Changing a nanobody against an Amycolatopsis sugar ABC transporter substrate-binding protein

The target, possibly one domain of the full protein: MLQAQGPTFLPLTADAAARIGASTVLSRAAEADETANACWTSLLAGCSSAARWGLDTRLRRLSEATSVYVGTRWWFSEGSAHRRRVANAQTCIEEAVTEGDGQEFAKAFMGYDHAMACAVVAAGQGHDRHRRS

The starting nanobody: EVQLVESGGGLVQPGGSLRLSCAASGYTIIGSDMGWYRQAPGKGREFVAAISSEGNTSYADSVKGRFTISRDNSKNTVYLQMNSLRAEDTAVYYCAAIDYSNPLKEYWGQGTQVTVSS

Computed backbone of the complex, before any changes:
């Protein structure tokens, strides 16, 4: 963990953000990854979710940055299926934190990273369409 | 229960003005992106205006320079000032929100009718 120079919990999302050139999305993904590592460490140590509110803030900022990148209406329209998948994955993370289960937290975060990365890729396509018009 | 309730619609002559309000209850809009959409009879819902949680605005080309979106977080309300109204602005206007709290959510109002006719 200490030698991880790239993201541990959000590698797919970070890669997607970098590939589409969404620097703010990438920055928010890095912040969320750092906080996820802290939360995971606390769960493995048997500590209750003291870092939980920090994680919620970081995940919120990542979703907001995606909206800023592609346009505020995207989550309502072209991104609505992605919004639902991201929301479901967020619920799985919350459940793992509530249960104090570090293994389940890591598994849930893999699902979130997949969902959020797909959303970021699709947002890149939507951003390109709106720019071309 | 979260609700978005639009008001301020009505009948107005071409060139007139209306101010729409959207009051939110059951949550605070501070962390949300807010928007206005409209739907004319027999047509799809179209984007009108949006304002981000940070106050950045965007508009459909057809309303730029005539409509202004604003938010008052202390009143938990979003506004659409509509000036220089035209017949083609006739529609049901819907308030919408993206709530970025986890999990990510969307909300829609029931709409308010705006009719522009002589």

The site was a largely helical surface, with the target's W75 and F76 flanked by arginines and polar residues. The binder's CDR3 covered much of it, helped by CDR1, CDR2 and the framework. Numbering runs sequentially along each chain, without an antibody scheme. Every structure and outcome here came from computational prediction, with nothing measured in the laboratory. Each candidate was built on the running best and compared with it, and all changes were to the binder.

1. I98W+Y107W, both in CDR3, came out far behind in the prediction. I98 had rested against the target's W75 and F76, while Y107 had no stable contact. The candidate could not be placed reliably, and the two changes could not be judged separately.

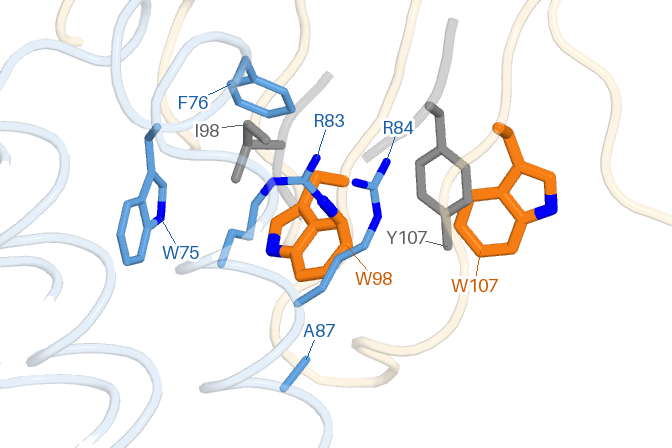
I98W+Y107W near target W75, F76, R83, R84 and A87, with old side chains gray, new ones orange and target residues blue. Only one of the repeated predictions is pictured each time, with dashes for its possible hydrogen bonds; only those that persist from model to model count as bonds in the text.

2. Y107W alone also brought a large predicted loss, again without a trustworthy pose. The contacts offered no explanation, though the larger ring may have disturbed the base of CDR3. Since this change was so costly by itself, the previous candidate said little about I98W.

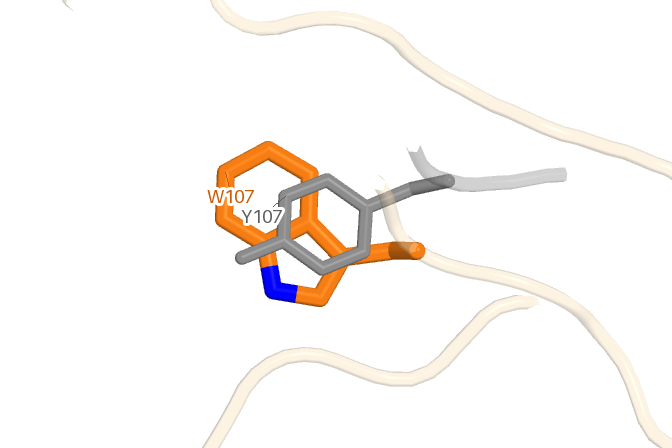
Y107W, with no target residue close enough to be drawn.

3. With Y100F+S101P in CDR3, the modelled interface deteriorated sharply. Y100 had lain against the target's R60, S63, E64 and W75 and hydrogen-bonded to S67; S101 had made no consistent contact. Phenylalanine lacks the hydroxyl and proline restricts the backbone, so either might explain why no dependable pose emerged.

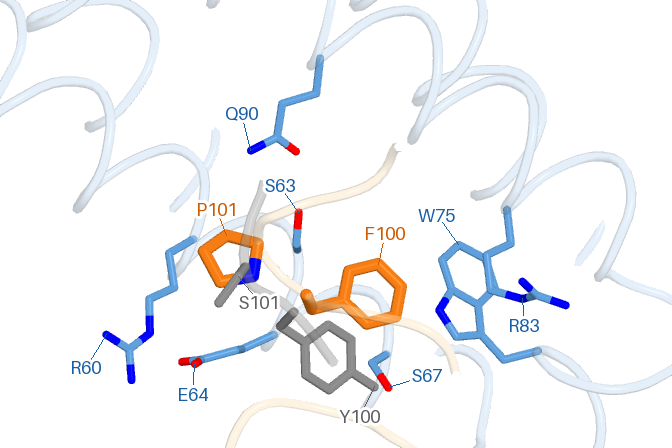
Y100F+S101P beside target R60, S63, E64, S67, W75, R83 and Q90.

4. I30T+P103K came out ahead in the prediction. Position 30, in CDR1, had no lasting contact before or after. In CDR3, proline had touched the target's A87, whereas lysine reached Q90 and T91 and formed a salt bridge with E94. The binder's D33, Y37 and A50 gained contacts with target F76, while its N102 and L104 lost hydrogen bonds. Neither change could be credited alone, and both entered the running best.

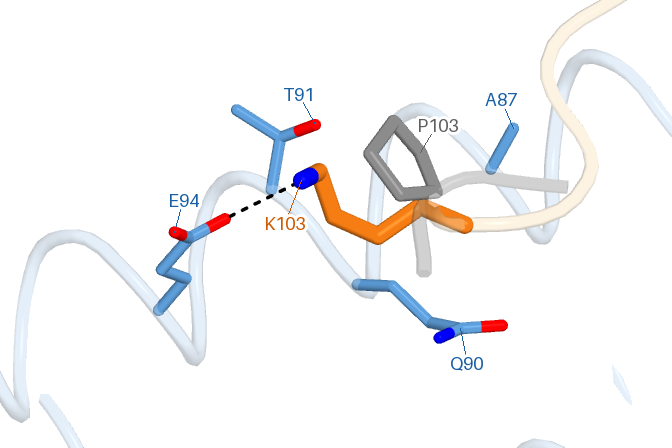
P103K with target A87, Q90, T91 and E94.

5. G31W, in CDR1, gave a predicted gain and was kept. Glycine had made no steady contact, but tryptophan settled against the target's R60, and the binder's S53 gained a hydrogen bond to target E64. A broad aromatic ring suits arginine's long, flat-ended side chain, which plausibly accounted for the gain.

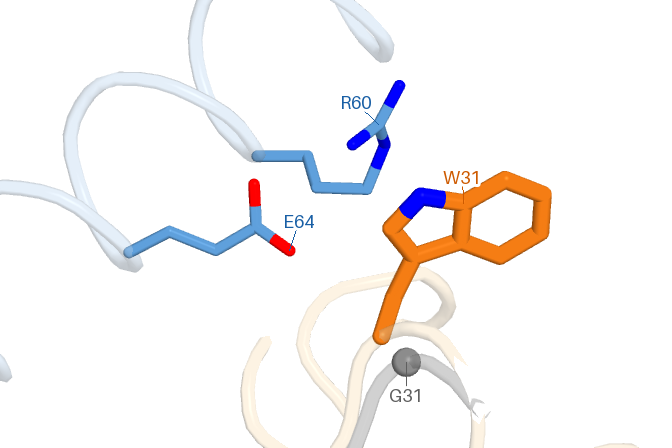
G31W next to target R60 and E64.

6. The CDR3 change I98Y fell far behind in the prediction. Tyrosine kept isoleucine's contacts with the target's F76 and R83 and added a hydrogen bond to R83, but the binder's A96 lost touch with F76. The bulkier ring may have upset the local fit by more than the new bond could repay.

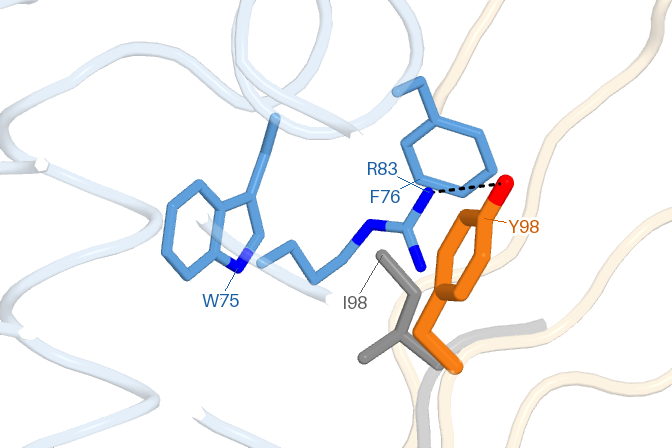
I98Y among target W75, F76 and R83.

7. S101D, also in CDR3, produced a predicted loss. Like serine, aspartate only grazed the target's R60, forming no salt bridge despite the opposite charges. The binder's Y100 stopped packing against target S67, suggesting an indirect cost through the neighbouring residue.

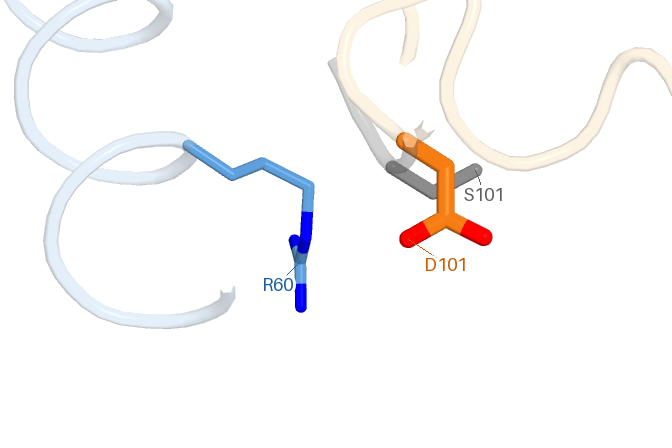
S101D near target R60.

8. For S53D+E106K, the predicted loss was large. S53 in CDR2 had hydrogen-bonded to the target's E64, and E106 in CDR3 had formed salt bridges with R83 and R84. No reliable pose remained. Each change would put like charges together, so repulsion was a reasonable inference, though their shares were unknown.

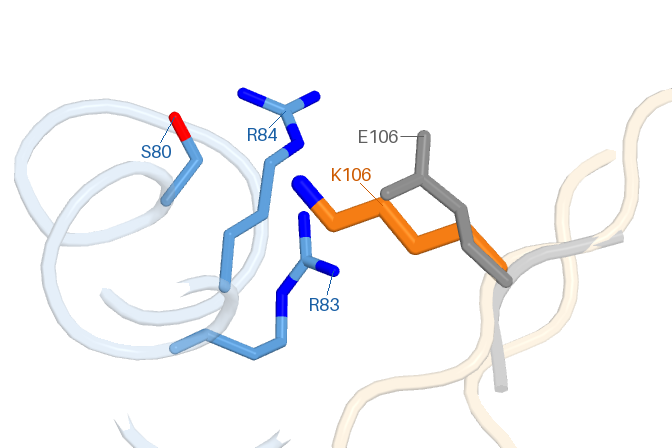
E106K, with the variant laid onto the earlier design's pose, near target S80, R83 and R84.

9. D33N, in CDR1, made the modelled interface deteriorate severely. Asparagine kept aspartate's hydrogen bond to the target's S67 and its contact with T72, losing only the packing against F76. That small difference hardly explained so large an effect, although the carboxylate's charge or bonding geometry may have mattered.

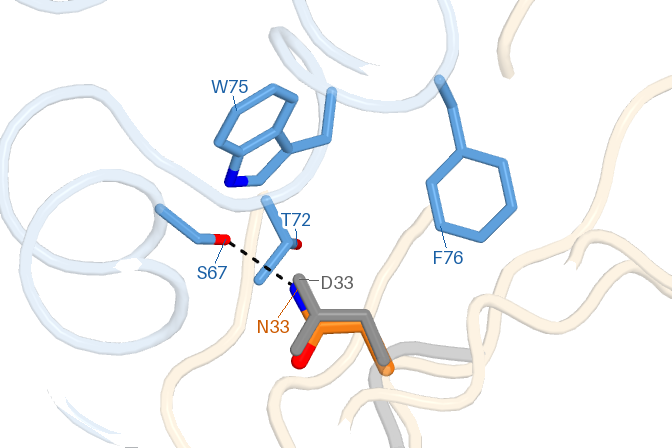
D33N beside target S67, T72, W75 and F76.

10. D33A+N56D came out behind in the prediction. Alanine still touched the target's F76 but gave up the S67 hydrogen bond and the T72 contact. In CDR2, N56 had brushed target V68 and T72, where aspartate made no stable contact. The binder's Y100 also lost a hydrogen bond to target W75. The setback was milder than with D33N, so the S67 bond alone could not explain position 33.

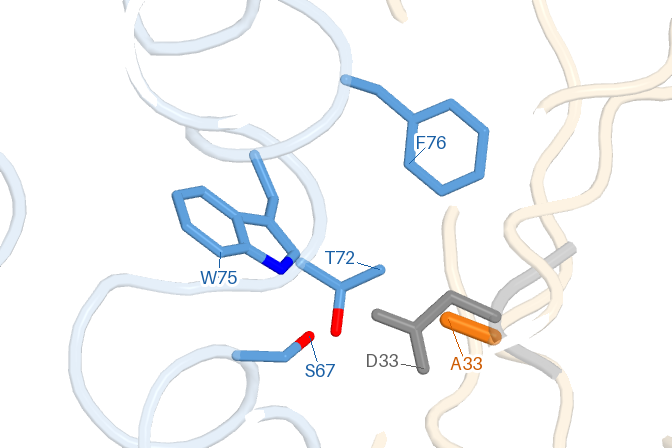
D33A with target S67, T72, W75 and F76.

11. The modelled interface deteriorated with S58H, in CDR2. Serine had hydrogen-bonded to the target's T72 and the backbone of R73, whereas histidine merely leaned on R73. The bond from binder S53 to target E64 also disappeared. A small hydroxyl apparently fitted these close polar partners better than a ring.

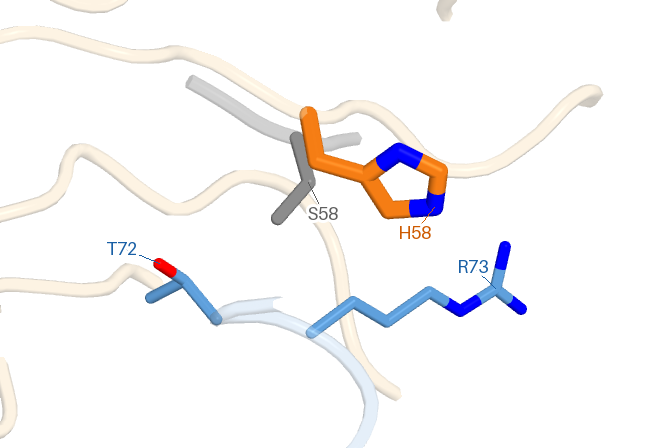
S58H against target T72 and R73.

12. S101Y, in CDR3, led to a steep predicted loss. Tyrosine, like serine, scarcely reached the target's R60. The binder's L104 and E106 gained contacts with target R83, but Y100 lost its packing against S67, just as with S101D. Both results suggested that serine helped position its neighbour.

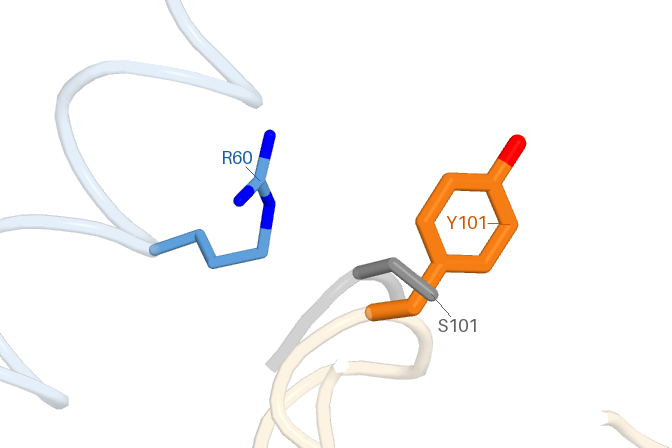
S101Y near target R60.

13. D33Y+L104S finished far behind in the prediction. D33 in CDR1 had engaged the target's S67, T72 and F76, and L104 in CDR3 had lain against R83 and V86. The candidate had no credible pose. Crowding by tyrosine or the loss of leucine's nonpolar surface could each have contributed.

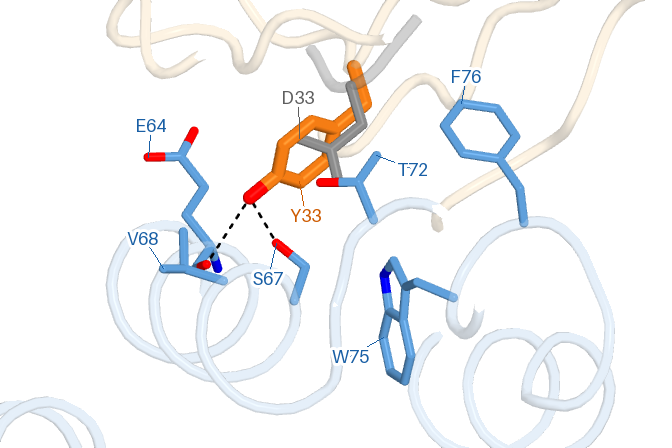
D33Y amid target E64, S67, V68, T72, W75 and F76.

14. With K103A in CDR3, the modelled interface improved, and the change was carried forward. Alanine kept the contact with the target's Q90 but gave up T91 and the salt bridge to E94. That bridge was therefore dispensable in the model. Fewer contacts did not explain a gain, though immobilising a flexible lysine may have cost more than it returned.

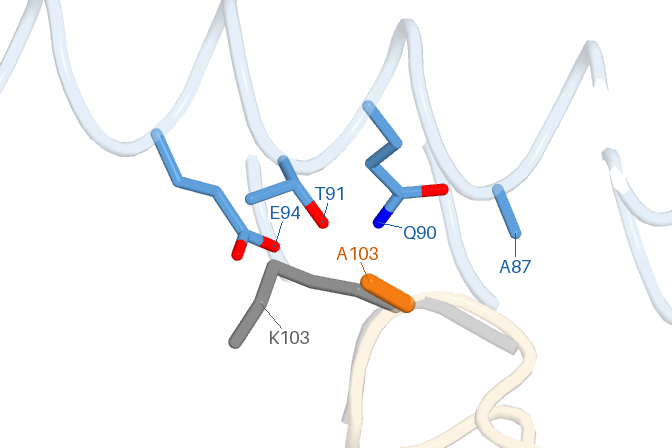
K103A with target A87, Q90, T91 and E94.

15. A96L, at the base of CDR3, came out ahead in the prediction and was retained. Both residues touched the target's F76, but leucine offered more nonpolar surface and probably filled the space better. In this model, binder F47 reached target S77, and binder S58 showed its hydrogen bonds to T72 and the R73 backbone. The binder's D33 lost contact with target T72, and its L104 with target W75.

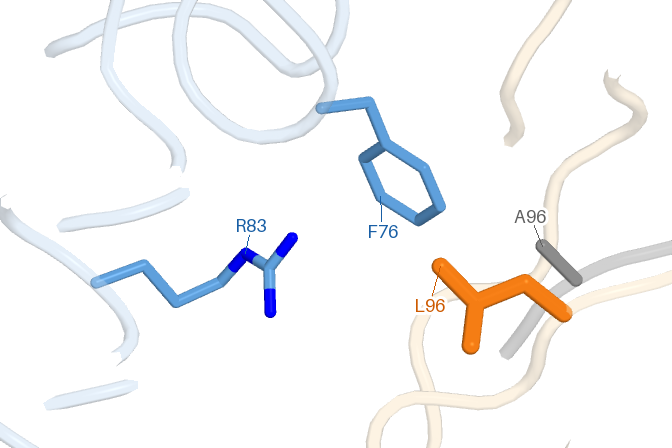
A96L beside target F76 and R83.

The best design overall carried I30T+G31W+A96L+P103A and came out far ahead of the start, with a confidently predicted interface: EVQLVESGGGLVQPGGSLRLSCAASGYTITWSDMGWYRQAPGKGREFVAAISSEGNTSYADSVKGRFTISRDNSKNTVYLQMNSLRAEDTAVYYCLAIDYSNALKEYWGQGTQVTVSS

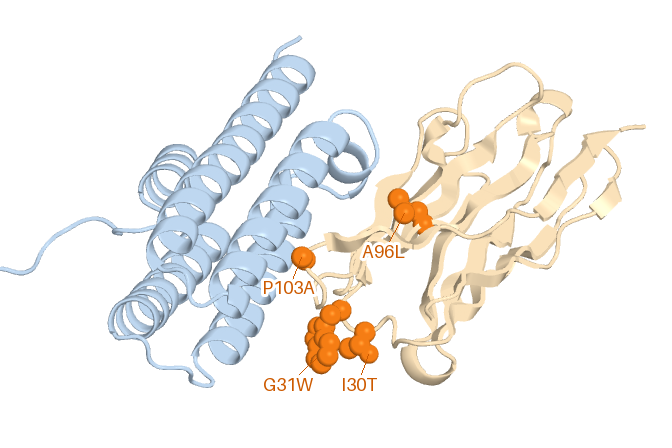
The whole final complex, with the target pale blue, the binder pale orange and side chains that differ from the start as orange spheres.

What the predictions favored, above all, was a close fit around the target's F76. The binder's D33, Y37, F47, A50, L96 and I98 surrounded it, with leucine preferred to alanine at 96 and isoleucine to tyrosine at 98. The target's R60 suited aromatic neighbours, supplied by binder W31 and Y100, the latter also hydrogen-bonding to target W75.

Around that core, the predictions favored short, matched polar groups. The binder's D33 bonded to target S67, its S53 to E64, and its S58 to T72 and the R73 backbone. Binder acids faced the target's arginines, D61 pairing with R73 and E106 with R83 and R84. Near target Q90 and A87, the nonpolar binder residues A103 and L104 sufficed.

The predictions argued against replacing the binder's D33 or S101, putting histidine at 58 or tryptophan at 107, and, less certainly, setting like charges opposite the target's E64, R83 and R84. An added hydrogen bond or salt bridge was no guarantee of a predicted gain, and residues with little or no target contact could still be costly to change.